# Minibinder design against an Oscillatoriales PqqD family chaperone

The binder covers a patch of β-sheet on the target, including an exposed strand edge, an acidic turn and the side of a neighbouring helix. The target is a lasso peptide biosynthesis PqqD family chaperone from Oscillatoriales, and the binder is a 64-residue miniprotein.

Target sequence: MITQQSVVTIAPDRLASELEGEMVVLDLKSGAYYGLNEVGTDIWKAIEEPKSVSEVIEIVVTKYDVEKEQCKQDTIALLQELEATGLIEVKDAAMA

Starting binder sequence: PAPIYVFSREDIEIIADEDVSDEEKEELVRSRAKDRDISDERAYRIMMLAIKIYKEEERLEKSQ

The predicted pose of the binder on its target:
């Protein structure tokens, strides 16, 4: 369950490489290769150190000059896809 | 257009294999681009990056 207070970080055991604003990530456990578009690449690079979802949203809003509420929804959807594929780990503030 | 694409390891191994002809590699890239509804150029770029990662993975395995 991802919220703006959630903290996201890159999952272990992956390799990534970037060219011209796009990125490919290998999940060493599954052996699957994932391609990221420009926005996904920026997000991936941003969370190489753990960051809250609100911090990630601000990075994207600043770079792409888009309406903040739409950017928030799109960023959360992308992070949900990354979590579902196992490429990131998510910590919710509600976890004890 | 989806922000995340999945490519199999087997496809990347074929493209990285020096014994596979350039024509065979181009056909594979084109086929996978159609499967994912992306341009041939984008699929090619993604697979070039995947080959770089594949070679890095091989290097790490050999360093064991």
């Amino acid at each position: 369950m991802i919220t703006q207070q959630s903290v996201v970080t890159i999952a272990p055991d992956r390799l990534a490489s970037e060219l011209e604003g796009e990125m490919v990530v290998l999940d060493l456990k599954s052996g699957a290769y994932y391609g990221l578009n420009e926005v996904g690449t920026d997000i991936w690079k941003a969370i190489e150190e753990p960051k809250s979802v609100s911090e990630v949203i601000e990075i994207v809003v600043t770079k792409y000059d888009v309406e903040k509420e739409q950017c928030k929804q799109d960023t959360i959807a992308l992070l949900q896809e990354l979590e579902a594929t196992g490429l990131i780990e998510v910590k919710d503030a509600a976890m004890a | 257009p989806a922000p995340i694409y999945v490519f199999s390891r087997e496809d990347i191994e074929i493209i990285a294999d020096e014994d596979v002809s350039d024509e065979e590699k181009e056909e594979l890239v084109r086929s996978r681009a159609k499967d994912r509804d992306i341009s041939d150029e984008r699929a090619y770029r993604i697979m070039m990056l995947a080959i770089k990662i594949y070679k890095e993975e091989e290097r790490l395995e050999k360093s064991q």

In the starting model, the binder's strand pairs with the target's backbone at Y33 and G35, while binder I4 lies among target Y34, L78, E81 and L82. The binder's third helix crosses the sheet around target V24, with its R42 and R45 reaching the target's acidic E20 and E22.

All structures and binding effects here are computed estimates, and none has been measured. Each candidate makes substitutions in the working design, the best binder up to that point, and is compared with it.

## 1. I12V/I53L/Y54E

Relative to the working design, I12V/I53L/Y54E is predicted to bind about the same. In the binder's first helix, the smaller V12 still rests on target Y33. In the third, L53 keeps most of isoleucine's contacts with the sheet, trading target L26 and Y33 for V25. E54 only grazes target Y33, as the tyrosine did. The hydrophobic face seems largely preserved, and the starting design stays.

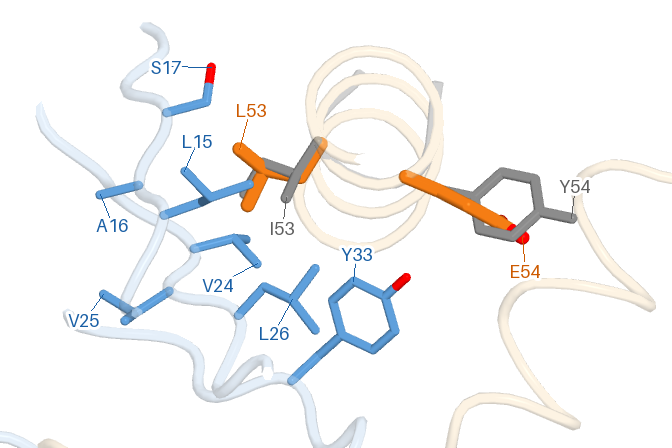
I53L and Y54E near target L15, V24, L26 and Y33, with old side chains gray, new ones orange and target residues blue. Here and below, any dashes link polar atoms that lie close in one sampled model; the text follows the consensus of the predictions, so the two can differ.

## 2. P3T/Y5N

Taken alone, the P3T/Y5N variant may well bind as tightly as the working design, according to the prediction. Originally, binder P3 in the N-terminal loop touches target L78 and makes a backbone hydrogen bond with N37, and Y5 in the strand pairs with target G35. The polar replacements cannot be placed reliably, so contacts do not explain the tie. Neither is kept.

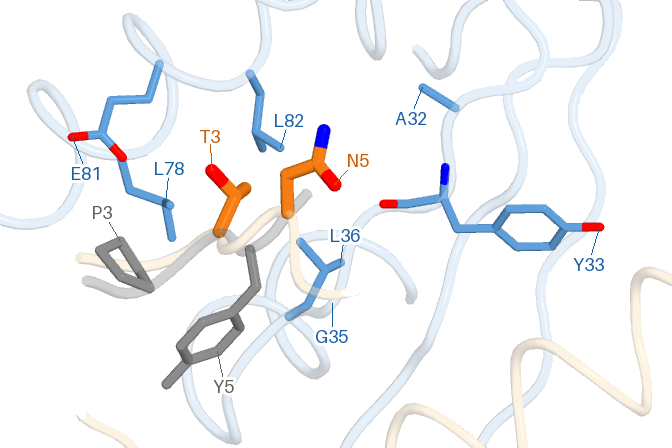
P3T and Y5N, with the variant laid onto the earlier design's pose, near target G35, L36 and L78.

## 3. I46T/A50R

I46T/A50R — predicted call: worse. In the working design's third helix, I46 lies against target V24 and A50 against target Y33. The candidate's pose is uncertain. Plausibly, threonine offers too little hydrophobic surface, or a long, charged arginine fits poorly where alanine sat. The pair is dropped.

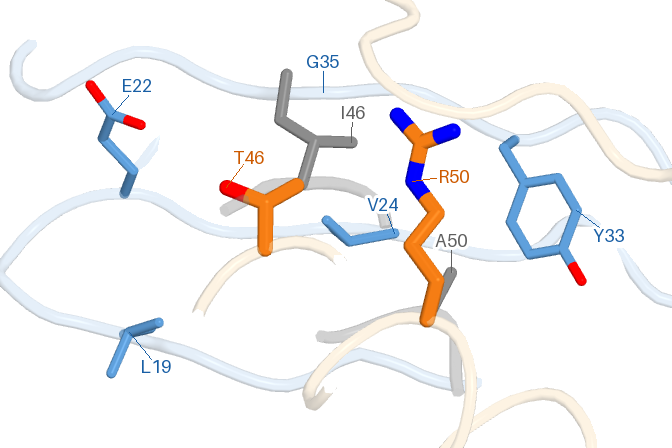
A50R and I46T near target E22, V24 and Y33.

## 4. A50V/Y54H

Compared with the working design, A50V/Y54H is predicted to bind far better. Binder A50 touched only target Y33, whereas valine also reaches V24, apparently filling space between helix and sheet. Y54 scarcely met the target, but H54 hydrogen-bonds through its backbone to target Y33.

Elsewhere, binder F7 now packs against target Y33, and binder R9 leaves that ring to bond with the backbone of target G31. A snugger fit around Y33 is a reasonable explanation, though the credit cannot be divided between the substitutions. This becomes the working design.

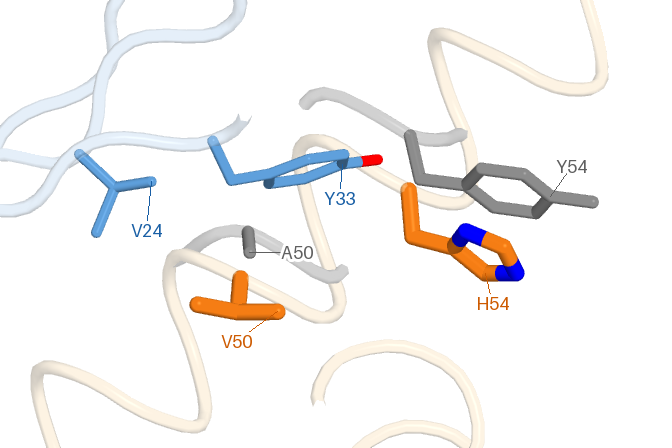
A50V and Y54H beside target V24 and Y33.

## 5. P3I/K52R

The P3I/K52R variant is expected to bind less tightly than the working design. Binder position 3 leaves target N37 and L78 for Y34, E81, L82 and T85, while A2 takes over its old contacts and I4 loses target Y34 and E81. This suggests the N-terminus slips as the new isoleucine competes for I4's site. In the third helix, R52 keeps lysine's hydrogen bond to target S17 and adds one to the E18 backbone. Neither change is kept.

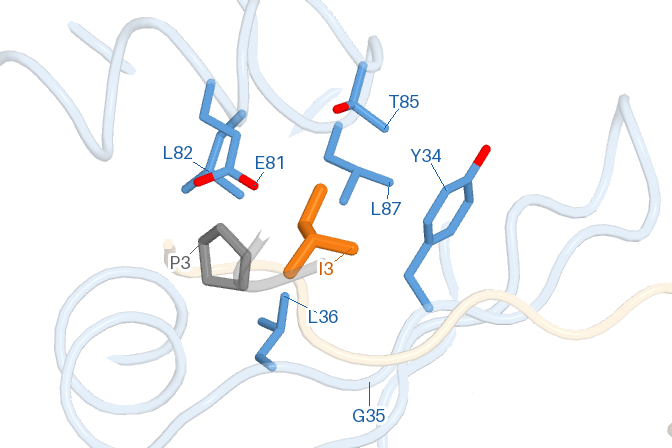
P3I, with the old binder laid onto the new pose, near target Y34, E81, L82 and T85.

## 6. Y5F/F7L/M48K

Y5F/F7L/M48K — predicted call: far worse. In the binder's strand, F5 and L7 keep their predecessors' backbone pairing and packing with target G35 and Y33. Position 48, in the third helix, has no stable target contact as methionine or lysine. Binder P3 and R9 lose their hydrogen bonds to target N37 and G31, but the contacts explain little of so large a drop. The candidate is set aside.

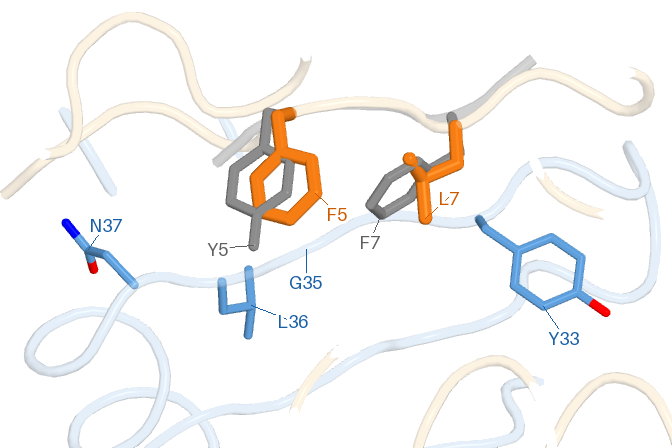
Y5F and F7L along target Y33, G35 and L36.

## 7. I4P/L49F/I53E

Relative to the working design, I4P/L49F/I53E is predicted to bind far worse, with no dependable pose. Binder I4 had packed against target Y34, L36 and E81, L49 against the target hairpin from S17 to V24, and I53 against target V24, L26, Y33 and their neighbours. Proline suits strands poorly, phenylalanine may crowd the hairpin, and glutamate puts charge on a hydrophobic patch. Any of these could be responsible, and all are discarded.

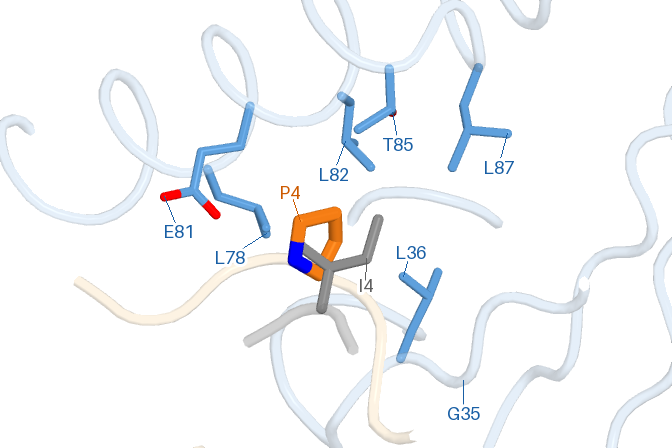
I4P near target L36, L78, E81 and L82.

## 8. F7D/I12Y/L49V

In the prediction, the F7D/I12Y/L49V variant binds much less tightly than the working design, and its placement is uncertain. Binder F7 and I12 had both leaned on target Y33. Aspartate removes an aromatic partner for that ring, while tyrosine adds bulk nearby. Valine is shorter than binder L49 and may not span the target hairpin. The causes cannot be separated, and the working design stands.

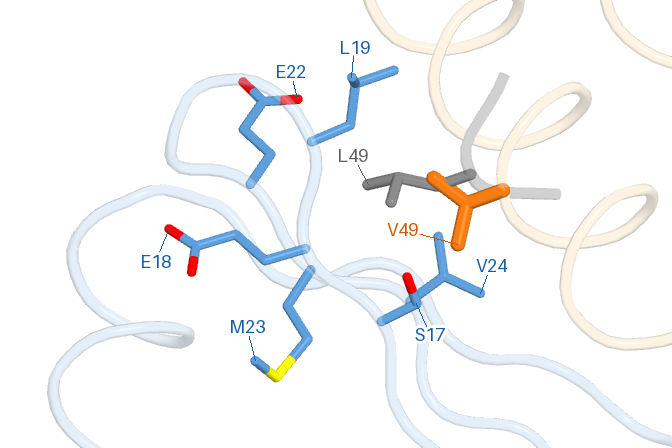
L49V facing target S17, L19, E22 and V24.

## 9. Y5F/F7L/I53L

Y5F/F7L/I53L — predicted call: no real difference. The binder's strand still pairs with target G35 and Y33, although L7 lacks phenylalanine's packing on Y33. L53 exchanges target A16 and L26 for L15 and V25, and binder I4 gains target L82, so gains may offset losses. Candidate 6 shares the strand substitutions, which suggests that M48K hurts there, that I53L compensates here, or both. Nothing is carried forward.

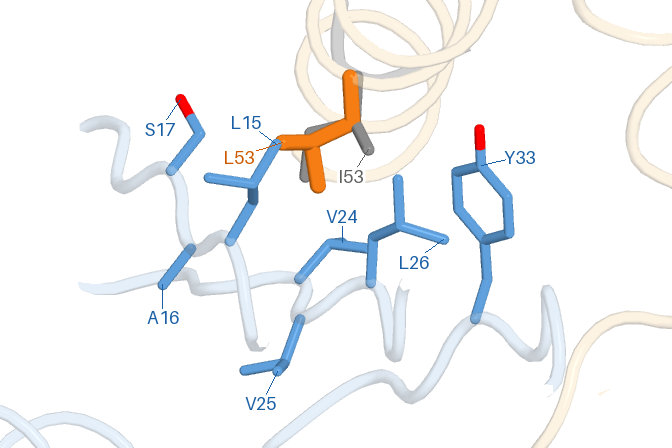
I53L over target L15, S17, V24, V25 and Y33.

## 10. P3N/I4P/R42H

Against the working design, P3N/I4P/R42H is predicted to bind worse. Binder N3 loses proline's hold on target N37 and L78 and only brushes G35. P4 keeps target E81 but gives up Y34 and L36. In the third helix, H42 makes a hydrogen bond with target E22 where arginine made a salt bridge. A looser N-terminus and weaker charge pairing could both contribute, and the set is dropped.

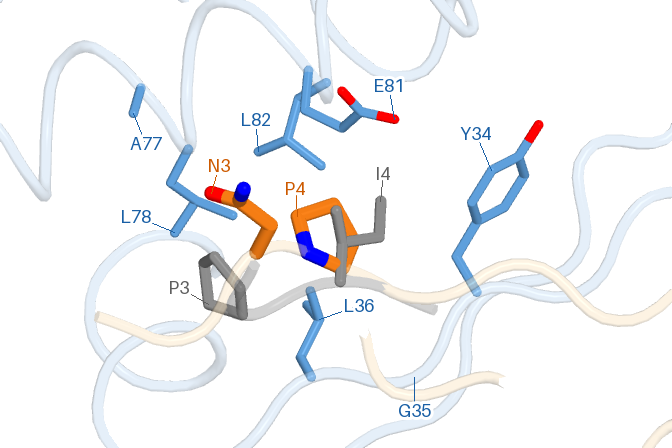
I4P and P3N near target Y34, G35, L36, L78 and E81.

## 11. P3H/R45K

The P3H/R45K variant is expected to bind about as tightly as the working design. Binder H3 keeps the backbone pairing with target N37 and loses L78, which binder A2 picks up along with V39. In the third helix, K45 preserves arginine's salt bridge to target E20 and its packing on L19. The main interactions appear to survive, and the working design is unchanged.

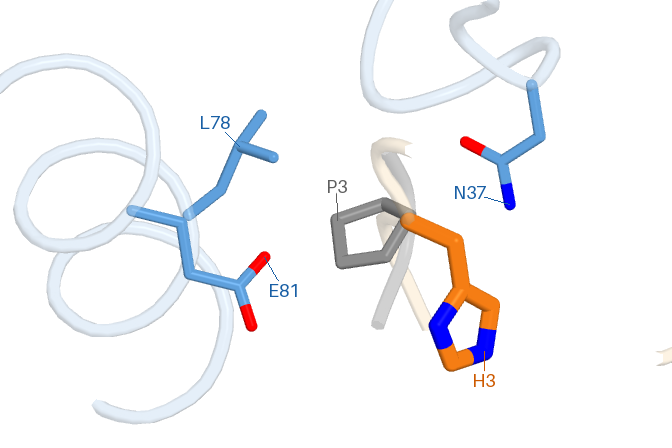
P3H near target N37, L78 and E81.

## 12. I4L/V6I/I12S

I4L/V6I/I12S — predicted call: worse. In the binder's strand, L4 trades target L36 for L82, and I6 rests on target Y34 as valine did. S12 still touches target Y33, but offers the ring much less nonpolar surface than isoleucine. That may loosen the region, since binder R9 also loses its bond to target G31. None of these is kept.

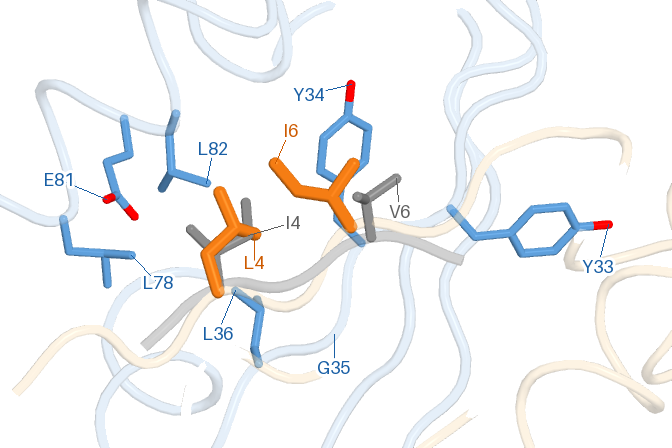
I4L and V6I near target Y34, L36, E81 and L82.

## 13. P3V/L49D/I53F

Relative to the working design, P3V/L49D/I53F is predicted to bind worse, and the binder shifts on the target. D49 retains only target L19 and V24 from leucine's broad footprint, and brings negative charge toward an acidic turn. F53 keeps isoleucine's contacts and adds target V25. V3 moves from target N37 and L78 to E81, while binder I4 loses Y34 and E81, echoing the slip in candidate 5. The candidate is not adopted.

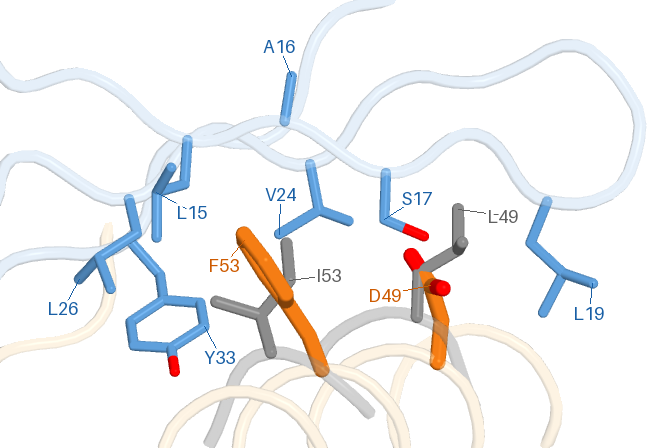
I53F and L49D near target S17, L19, V24, L26 and Y33.

## 14. P1S/A2H/I4M

Taken alone, the P1S/A2H/I4M variant may well bind more tightly than the working design, the prediction suggests. The binder's first two residues had no lasting target contact, and S1 and H2 only skim target N37. M4 keeps isoleucine's contacts with target Y34, L36 and E81 and also reaches L82. Flexible methionine may fill this groove between strand and helix more fully, though its effect is not isolated. All three substitutions enter the working design.

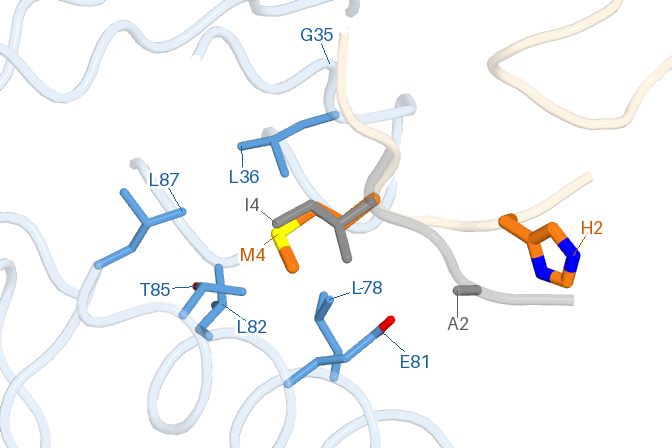
I4M and A2H near target L36, L78, E81 and L82.

## 15. P3H/V6E/I53L

P3H/V6E/I53L — predicted call: better. Binder H3 keeps proline's contacts with target N37 and L78, adds a hydrogen bond to N37, and packs against N37 and V39. Binder S1 now engages target L78 and E81. E6 lies on target Y34 as valine did, and L53 swaps target A16, L26 and Y33 for L15 and V25.

A better anchored N-terminus is a plausible cause. However, P3H and I53L each appear in earlier ties, so the gain may depend on the new neighbouring residues or on V6E. This becomes the working design.

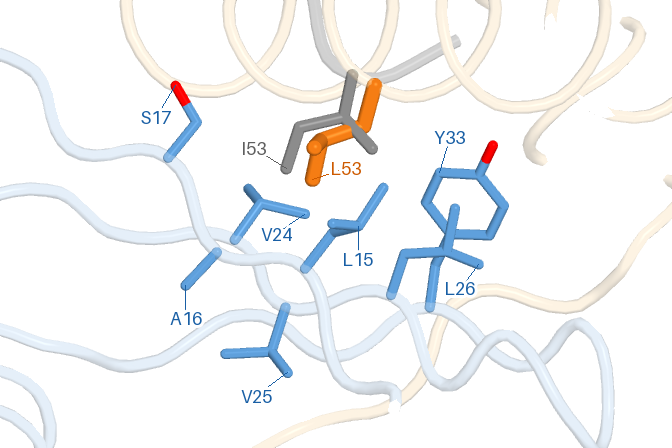
I53L against target L15, S17, V24 and V25.

## 16. Y5F/F7L/R45K

Compared with the working design, Y5F/F7L/R45K is predicted to bind worse. The binder's strand pairing holds, but L7 loses phenylalanine's packing on target Y33. K45 keeps the salt bridge to target E20 and bonds to its backbone, yet lacks arginine's bridge to E22. Binder E41 also comes close to target E20, where like charges may repel. The substitutions are dropped.

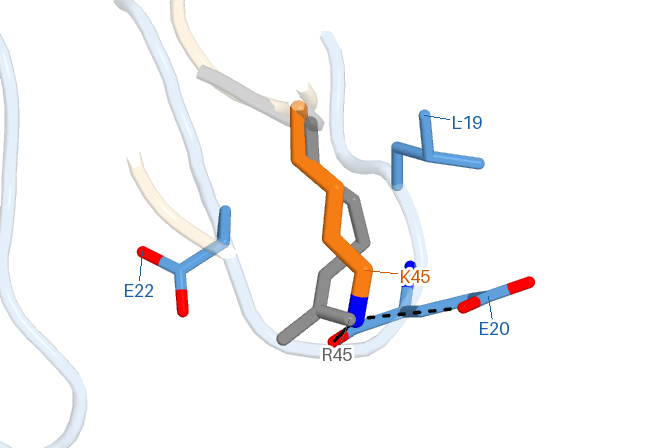
R45K beside target L19, E20 and E22.

## 17. Y5F/F7L

The Y5F/F7L variant is expected to bind less tightly than the working design. F5 matches tyrosine's contacts with target G35, while L7 again pairs with target Y33 without packing on it. Binder H2 loses its bond to target N37, and binder I46 and L49 lose E22. The pair is thus unfavorable here without R45K, perhaps because leucine covers Y33 less well, although the missing hydroxyl at position 5 could also matter. It is not kept.

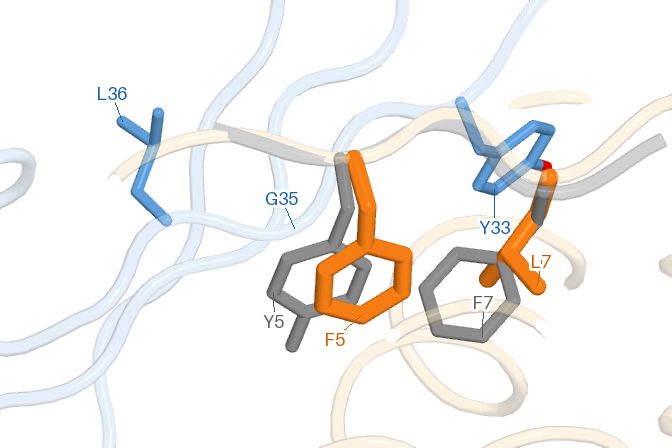
Y5F and F7L next to target Y33, G35 and L36.

## 18. F7N/L49M/H54Y

F7N/L49M/H54Y — predicted call: far worse. Binder N7, M49 and Y54 retain their predecessors' contacts with target Y33 and the hairpin, so direct contacts do not account for the size of the drop. Nearby, binder K52 loses its hydrogen bond to target S17, and binder E57 its packing on target Y33. A polar residue at position 7, or undoing part of candidate 4, may degrade the fit. The working design stands.

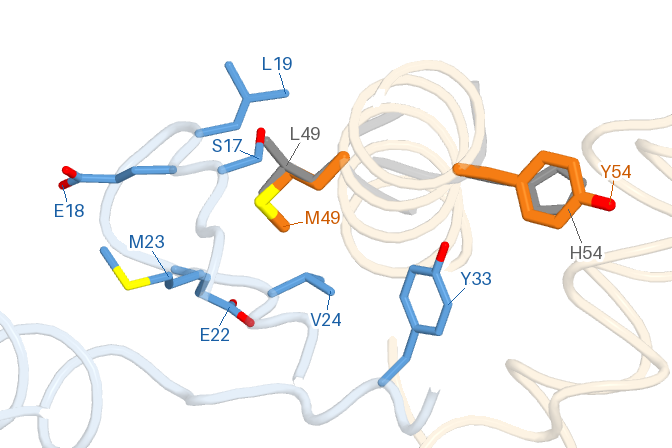
L49M and H54Y near target S17, L19, V24 and Y33.

## 19. R42H/R45K/I46L

Relative to the working design, R42H/R45K/I46L is predicted to bind worse. Binder H42 hardly reaches target E22, and K45 bridges only to E20, so E22 loses its arginine partners. L46 packs on target E22 as isoleucine did, and binder E41 again approaches target E20. Poorer charge matching at the acidic turn is the likely cause, and the candidate is dropped.

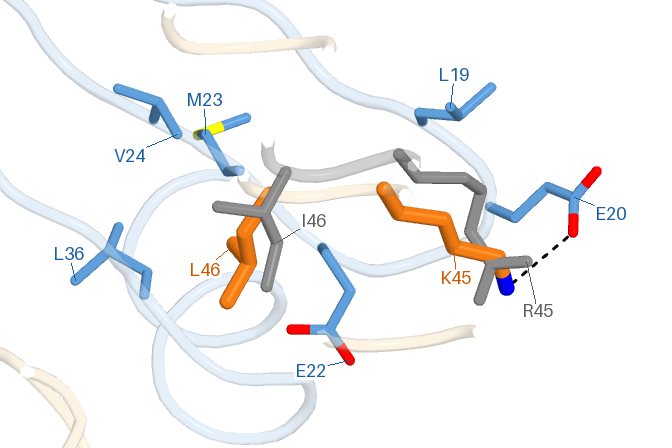
R45K and I46L near target L19, E20 and E22.

## The final design

The best design overall is candidate 15, which carries P1S/A2H/P3H/I4M/V6E/A50V/I53L/Y54H. It is predicted to bind far better than the starting design, and its interface is modelled with confidence.

Final binder sequence: SHHMYEFSREDIEIIADEDVSDEEKEELVRSRAKDRDISDERAYRIMMLVIKLHKEEERLEKSQ

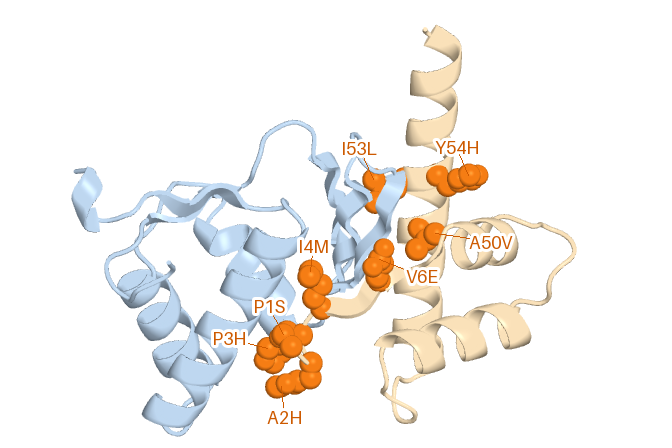
The whole final complex, with the target pale blue, the binder pale orange and side chains that differ from the start as orange spheres.

## What the target wants from a binder

Because substitutions come in groups, single-position preferences are inferences. Along the target's strand edge, the predictions favor backbone pairing from binder positions 3, 5 and 7 to target N37, G35 and Y33. Histidine suits position 3 in the final setting, and a flexible hydrophobic residue such as methionine suits position 4, reaching toward target L82. Y5 and F7 are best kept together, with a nonpolar residue at position 12 beside target Y33.

Across the sheet, the predictions favor a close hydrophobic fit around target V24: leucine at binder position 49, valine at 50 paired with histidine at 54, and leucine or isoleucine at 53. At the acidic turn, they favor arginines at binder positions 42 and 45 to meet target E20 and E22.

The changes to avoid, all seen in candidates with weaker predicted binding, are proline at binder position 4, isoleucine or valine at 3, polar residues at 7 or 12, charged residues at 49, 50 or 53, and histidine in place of R42.